The target is arsenate reductase.

Target sequence: MEIWLNPACSKCRSAVDLLNEAGAEYTVRRYLEQPPTAAELREVLSRLGLEPWDITRTQEPEAAELGIGGWERTDATRERWIEALAERPRLIQRPIITADDGTALVGRSEEAVREAVARSGRDDR

Starting binder sequence: DIIEYLEEQLRIVRIRRKYINRIIKELAESGDESYREPFEILAEIYRILEYIEDDLEYALRKLRQ

Co-folded model of the target and the binder:
């Protein structure tokens, strides 16, 4: 299990608390310090079953600078969104948890974090 | 009580962050290069307020459990 987080983010801290309470084994990626590449973003979006605009924090100052909230959300624009996230990792919604079964979730609720734990195998705890 | 105090501080910080964000959006939409430094200063203040908001939210979540 891997978690992409910002340690200052309250949802990230809550997710880590839940993972620790569950006795989960996980690795941490501080994606602001080690930004994901476009390739890594394509893979994680596939595992999430989401589009790049679903994980873009459009309220960020950098989003206002790009005007990204007004971009079209289509197959033709998907790569433009992905490239924006790779270039400006502050736009990426956090935390993102990749479970051991290869699925990913946005870990902003207790339910999502518990689901990631369940998908990482209960009997190997 | 401490929970009520922290709830009021969270409300205030959210209002301040929204106000700063409105100004940030106005500067960004202008497209005027002379606003680059004010934009960067306000973006930093926005980020500081976001960290405070995150700390308050986390503290309240822990206290309410």

All structures here were computed rather than measured, as was every verdict on whether a change strengthens, weakens or maintains binding.

## Trial 1: Positions 54, 55 and 58

Asp54→Phe + Asp55→Glu + Tyr58→Asp made the binder far less likely to bind, by the model, than the starting design, which served as the reference. The variant could not be placed on the target with confidence. On the binder's second helix, Asp54 had hydrogen-bonded to target Ser10, Asp55 had formed a salt bridge with target Arg13, and Tyr58 had lain against Arg13 and hydrogen-bonded to target Asp17. Phenylalanine cannot replace the bonds to Ser10, and an aspartate at 58 might repel Asp17.

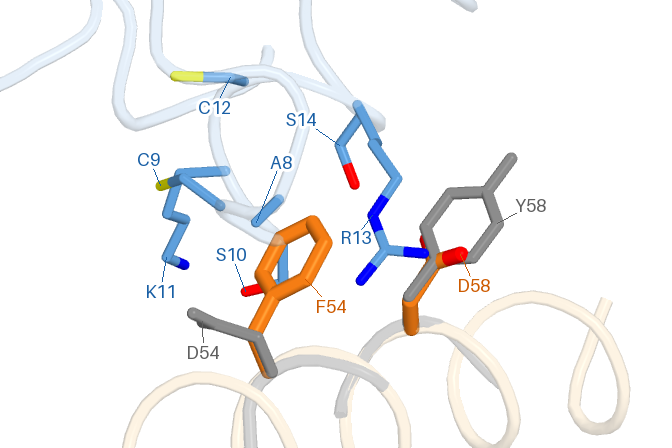
Asp54→Phe and Tyr58→Asp overlaid on the earlier pose near target Cys9, Ser10 and Arg13, with old side chains gray, new ones orange and target residues blue. Here and below, any dashes link polar atoms that lie close in one sampled model; some don't hold up in repeat predictions, and the text doesn't count them.

## Trial 2: Positions 47, 54 and 58

Arg47→Trp + Asp54→Leu + Tyr58→Asn was computed to be strongly unfavorable, and no reliable pose emerged. Binder Arg47 had rested against the like-charged target Arg90. Any relief from removing that charge was probably outweighed, since leucine offers no hydrogen bond to target Ser10 and asparagine lacks tyrosine's broad ring.

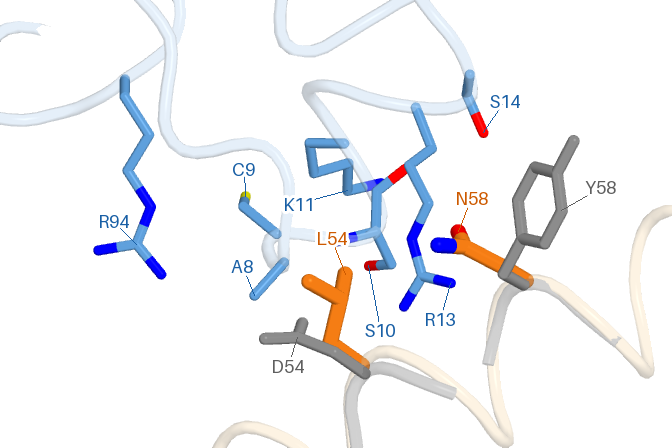
Asp54→Leu and Tyr58→Asn overlaid on the earlier pose near target Cys9, Ser10 and Arg13.

## Trial 3: Position 26

Glu26→Arg left predicted binding about the same. Neither residue, on the binder's first helix, made steady contact with the target, which may explain why a charge reversal was tolerated. Elsewhere, binder Arg61 stopped packing against target Ser14. The change was not kept.

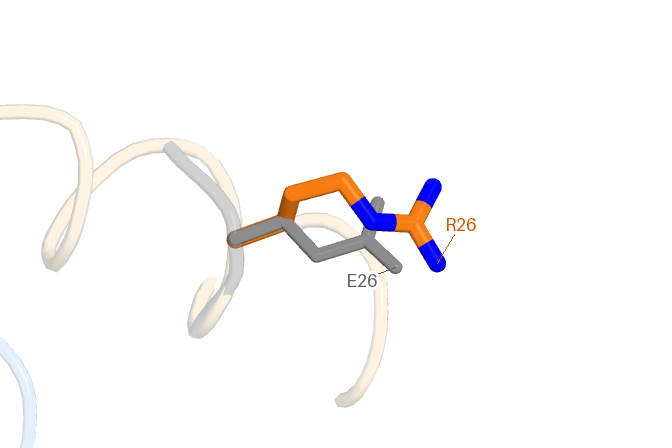
Glu26→Arg, with no target residue near enough to draw.

## Trial 4: Position 39

With Phe39→Tyr, the binder was much less likely to bind, by the model, and its position became uncertain. Phe39, on the second helix, had packed against target Pro61 and Glu65. Tyrosine adds only a hydroxyl group, so this site may lack the room or the hydrogen-bond partner to accommodate a polar tip on the ring.

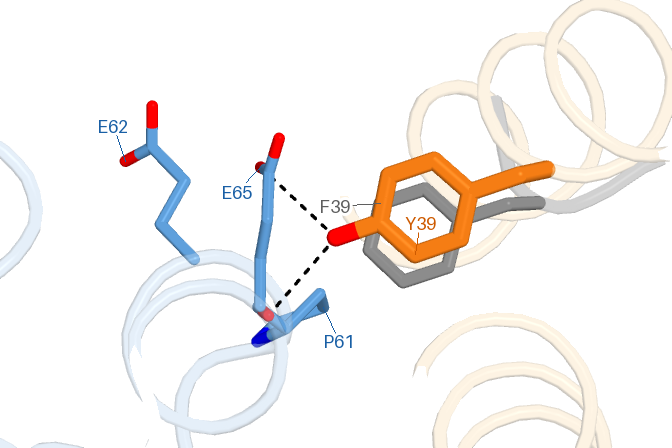
Phe39→Tyr beside target Pro61, Glu62 and Glu65.

## Trial 5: Positions 47, 54 and 58

The model rated Arg47→Leu + Asp54→Ser + Tyr58→Ser as highly unfavorable and found no convincing placement. Leucine removed the positive charge beside target Arg90. The serines remained polar, but were probably too short to reproduce the old contacts with target Cys9, Ser10, Arg13 and Asp17. The separate effects could not be distinguished.

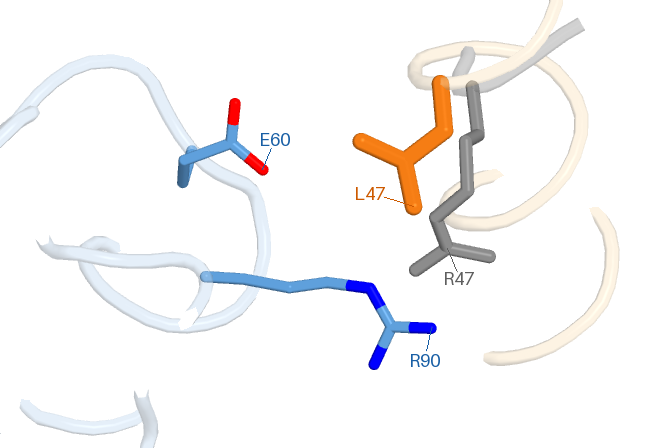
Arg47→Leu overlaid on the earlier pose near target Glu60 and Arg90.

## Trial 6: Positions 51 and 61

Tyr51→Ala + Arg61→Leu made the binder more likely to bind, by the model, and this variant became the reference. Binder Tyr51 had packed against target Ala8, whereas alanine made no lasting contact. Binder Arg61 had hydrogen-bonded to target Ser14, which leucine only grazed. These reduced contacts do not explain the gain, but they show that the old pair was dispensable in the model.

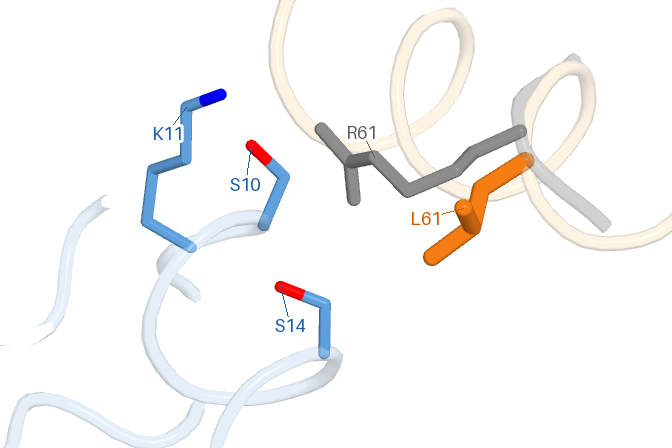
Arg61→Leu near target Ser10, Lys11 and Ser14.

## Trial 7: Positions 24, 54 and 62

Ile24→Glu + Asp54→Glu + Lys62→Met proved very unfavorable in the calculation, leaving no dependable pose. Binder Ile24 had supplied a nonpolar surface for target Pro61, and Lys62 a salt bridge to target Asp17. The changes put a charge at the first site and removed one from the second, while the longer acid at 54 may have overshot target Ser10. Any of these could have contributed.

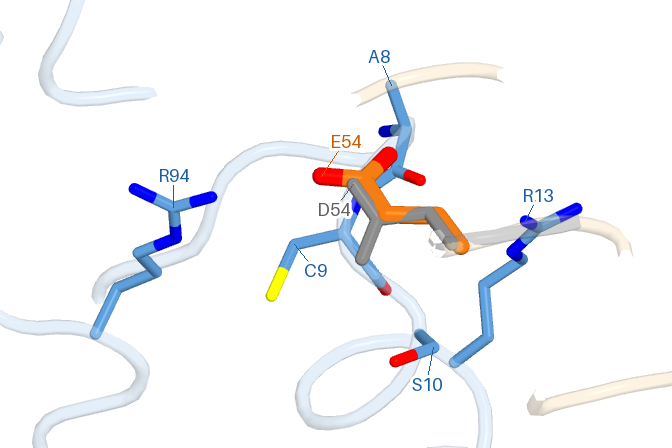
Asp54→Glu overlaid on the earlier pose near target Cys9, Ser10 and Arg13.

## Trial 8: Position 21

Asn21→Gln was computed to be favorable and was carried into the reference. On the binder's first helix, asparagine had hydrogen-bonded to target Gln59. Glutamine bonded to that residue's backbone and also packed against it. The extra methylene group probably let the same amide chemistry reach a better fit on this target loop.

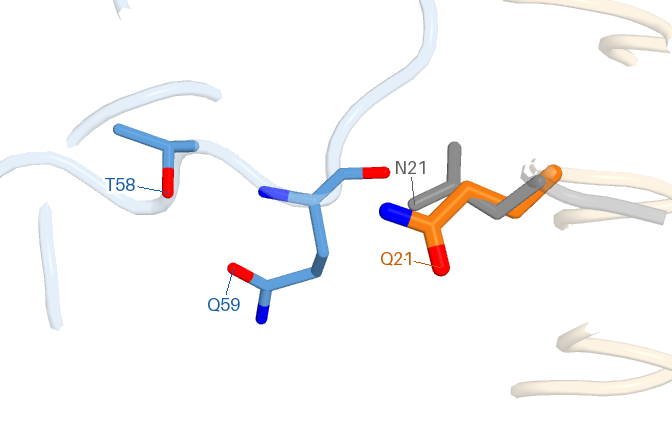
Asn21→Gln beside target Thr58 and Gln59.

## Trial 9: Positions 46, 54 and 61

After Tyr46→Trp + Asp54→Asn + Leu61→Trp, the binder was more likely to bind, by the model, and all three changes entered the reference. Binder Trp46 gave up tyrosine's hydrogen bond to the backbone of target Gln59, but spread across Gln59, Glu60 and Pro61. Asn54, close to aspartate in shape, retained the packing on target Cys9 and Ser10 and the hydrogen bonds to Ser10, though contacts with target Ala8 and Arg13 lapsed.

Where leucine had merely brushed target Ser14, binder Trp61 covered Ser14, Asp17 and Leu18 and hydrogen-bonded to target Glu110. An indole ring suits such a mixed surface, offering both a broad face and an NH donor. Binder Tyr58 also gained packing on Ser10, while Arg47 stopped packing on target Arg90. The wider aromatic coverage plausibly helped, although no change was tested alone.

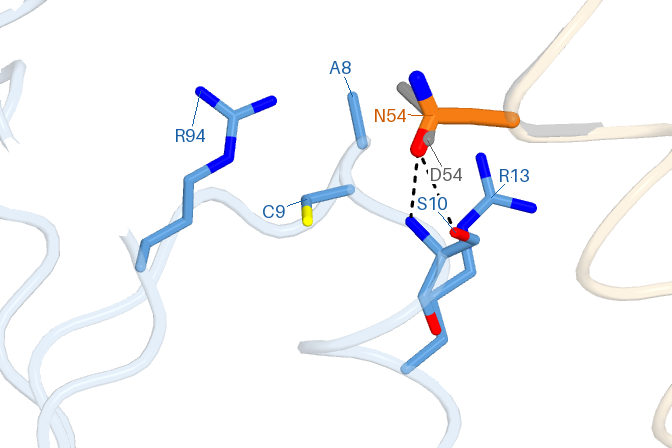
Asp54→Asn near target Ala8, Cys9, Ser10 and Arg13.

## Trial 10: Position 15

Ile15→Ala was computed to be essentially neutral and was set aside. Neither side chain at this first-helix position held a contact with the target, so trimming it apparently cost the interface little.

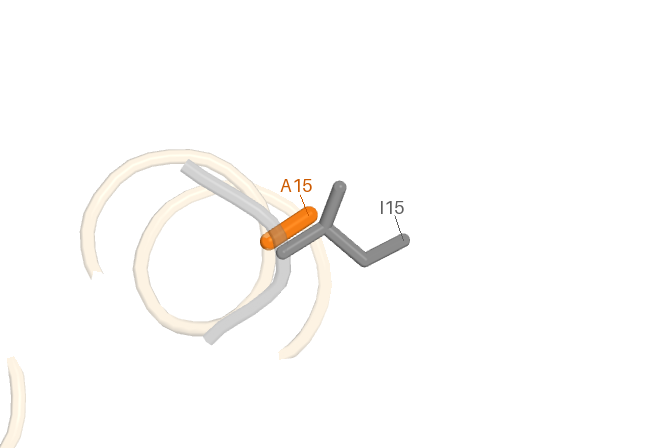
Ile15→Ala, with no target residue within drawing range.

## Trial 11: Positions 39, 47 and 57

Binding became far less likely, by the model, with Phe39→Ile + Arg47→Gln + Glu57→Gly. Binder Ile39 lost the ring's packing on target Pro61 and scarcely reached Glu65, while Gln47 only skimmed target Arg90. Glycine removed the hydrogen bond from position 57 to target Ser10, and it also tends to destabilize helices. Binder Asn54 lost a bond to Ser10 as well, Ala28 left target Ala64, and the salt bridge from binder Arg36 to Glu65 disappeared, suggesting a widespread loosening.

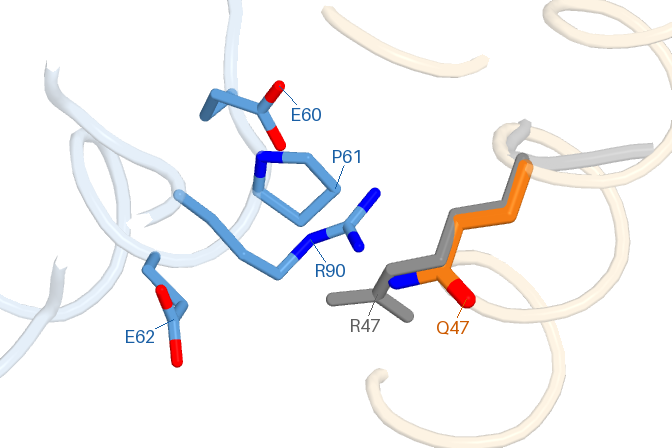
Arg47→Gln near target Glu60 and Arg90.

## Trial 12: Positions 8, 20 and 25

Glu8→Arg + Ile20→Val + Lys25→Asn made little difference to predicted binding, and the reference stood. Binder positions 8 and 20 had no steady target contact before or after. Lys25, hydrogen-bonded to target Gln59 at the start, by now only grazed target Ala64, as did asparagine. The bond from binder Gln21 to the Gln59 backbone, absent in the current reference, reappeared without evident benefit.

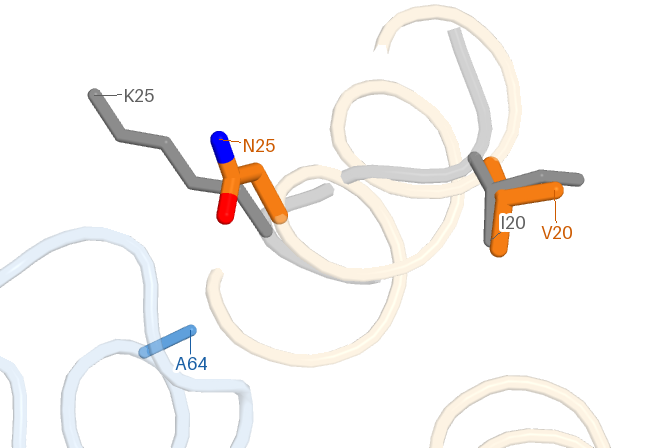
Lys25→Asn and Ile20→Val, with target Ala64.

## Trial 13: Positions 46 and 50

Trp46→Ile + Glu50→Leu was computed to be severely unfavorable, and the model could not settle on a pose. Binder Trp46 had covered target Gln59 through Pro61, and Glu50 had formed salt bridges with target Arg57 and Arg94. Isoleucine offers much less surface and leucine cannot pair with arginine, so either loss could have mattered.

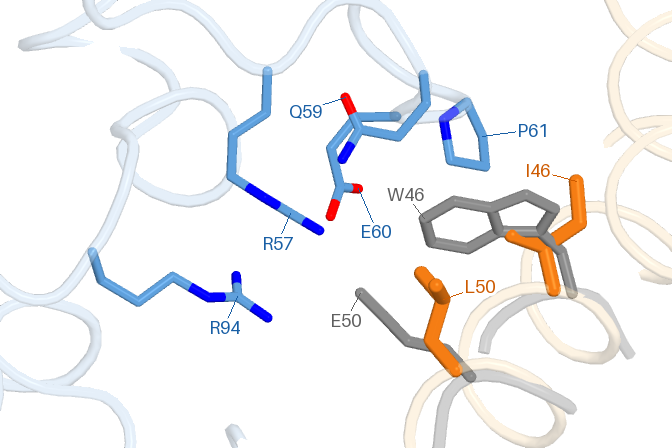
Trp46→Ile and Glu50→Leu overlaid on the earlier pose near target Arg57, Gln59, Glu60, Pro61 and Arg94.

## Trial 14: Positions 1, 34 and 43

With Asp1→Ser + Ser34→Arg + Ala43→Ser, the binder was about as likely to bind as the reference, by the model, and the changes were dropped. Binder positions 1 and 34 stayed clear of the target. Ser43 packed on target Pro61 as alanine had, presumably because it is similarly small. Binder Arg47 gained a salt bridge to target Glu60 to no apparent advantage.

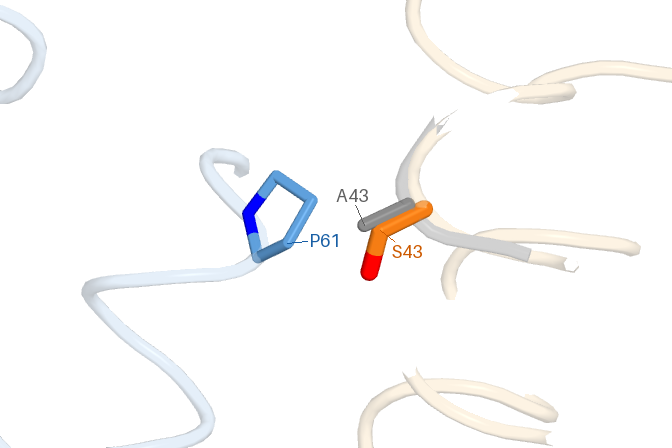
Ala43→Ser beside target Pro61.

## Trial 15: Positions 36, 50 and 61

The calculation judged Arg36→Lys + Glu50→Gln + Trp61→Ile markedly unfavorable. Binder Lys36 kept arginine's charge but not its salt bridge to target Glu65. Gln50 kept glutamate's shape but made only glancing contact with target Arg57 and Arg94, suggesting that those salt bridges were worth the nearby like charge of target Glu60. Ile61 just brushed target Ser14, giving up tryptophan's packing and its bond to target Glu110. The penalty could not be assigned to one change.

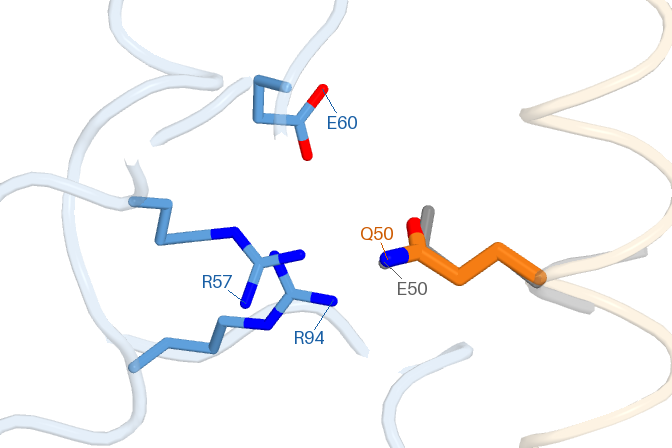
Glu50→Gln near target Arg57, Glu60 and Arg94.

## Trial 16: Positions 4, 43 and 55

Glu4→Arg + Ala43→Ser + Asp55→Asn left the computed likelihood of binding roughly unchanged and was not adopted. Binder position 4 made no steady contact, Ser43 again packed on target Pro61, and binder Arg47 again paired with target Glu60. Asn55 replaced the salt bridge to target Arg13 with a hydrogen bond, so a neutral polar partner seemed adequate there.

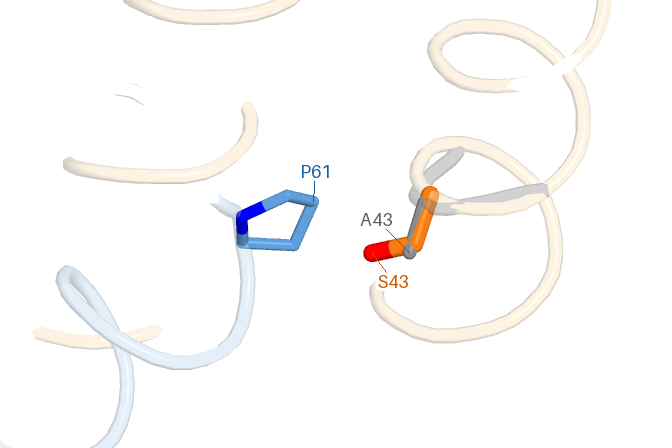
Ala43→Ser next to target Pro61.

## Trial 17: Position 25

Lys25→Asn alone was neutral in the model, and the reference was retained. Both residues made only marginal contact with target Ala64, and binder Gln21 again recovered its bond to the backbone of target Gln59. The lysine's charge appeared unnecessary at this edge of the interface.

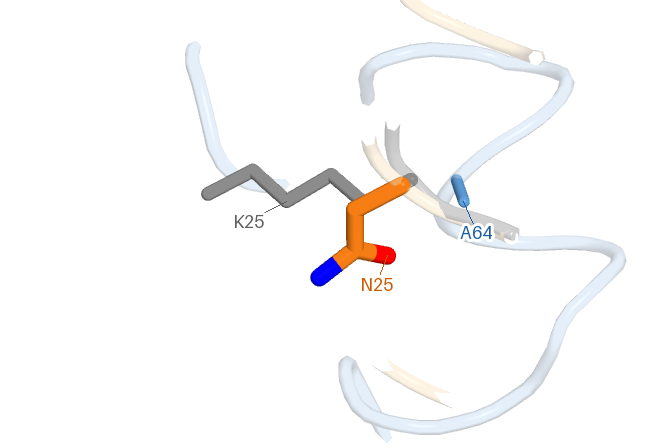
Lys25→Asn near target Ala64.

## Trial 18: Positions 39, 47 and 54

Phe39→Gln + Arg47→Gln + Asn54→Ser left the binder much less likely to bind, by the model. Binder Gln39 lost target Pro61 and hardly met Glu65, while Gln47 made only faint contact with target Arg90. Ser54 hydrogen-bonded to the backbone of target Ala8 and Ser10, but lacked asparagine's packing on Cys9 and Ser10 and its bond to the Ser10 side chain. The lost packing at 39 and 54 was a plausible cause.

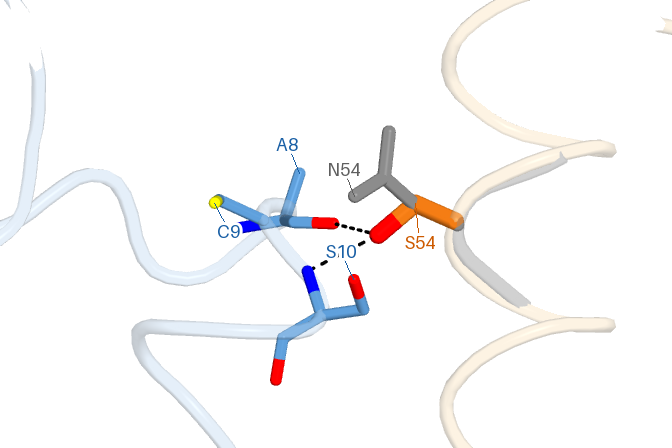
Asn54→Ser near target Ala8, Cys9 and Ser10.

## What the target favors

The best design came from trial 9 and differed from the start by Asn21→Gln + Tyr46→Trp + Tyr51→Ala + Asp54→Asn + Arg61→Trp. It was far more likely to bind, by the model, and its interface was predicted with confidence.

Final binder sequence: DIIEYLEEQLRIVRIRRKYIQRIIKELAESGDESYREPFEILAEIWRILEAIENDLEYALWKLRQ

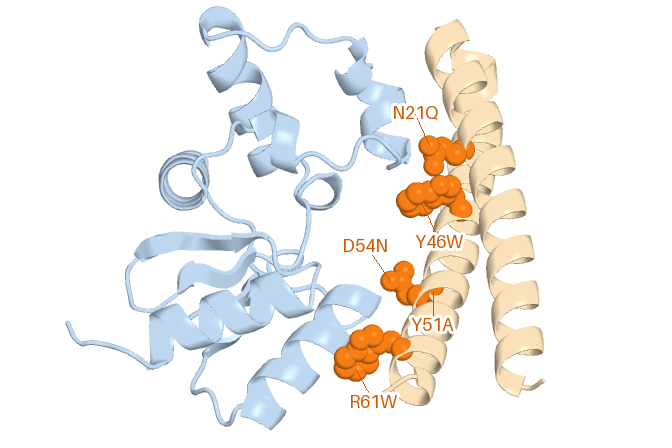
The final complex, with the target pale blue, the binder pale orange and side chains that differ from the start as orange spheres.

Around target Gln59 to Glu65, the predictions favored nonpolar cover for Pro61 from binder Ile24, Phe39 and Trp46, with a small residue at 43 and glutamine at 21 reaching Gln59. They also favored keeping binder Glu50 between target Arg57 and Arg94, and binder Arg36 opposite Glu65.

Around target Cys9 to Leu18, they favored asparagine or aspartate at binder position 54, with Glu57 also bonding to Ser10. Binder Tyr58 and Trp61 supplied rings able to both pack and hydrogen-bond, Lys62 paired with target Asp17, and either aspartate or asparagine at 55 served target Arg13.

The clearest change to avoid, by the model, was replacing Phe39, where even tyrosine was strongly unfavorable. The predictions also disfavored variants that removed the rings at 46 or 58, neutralized Glu50, resized residue 54 or replaced Arg47, though these changes were only tested alongside others. Changes at binder positions away from the target left predicted binding about the same.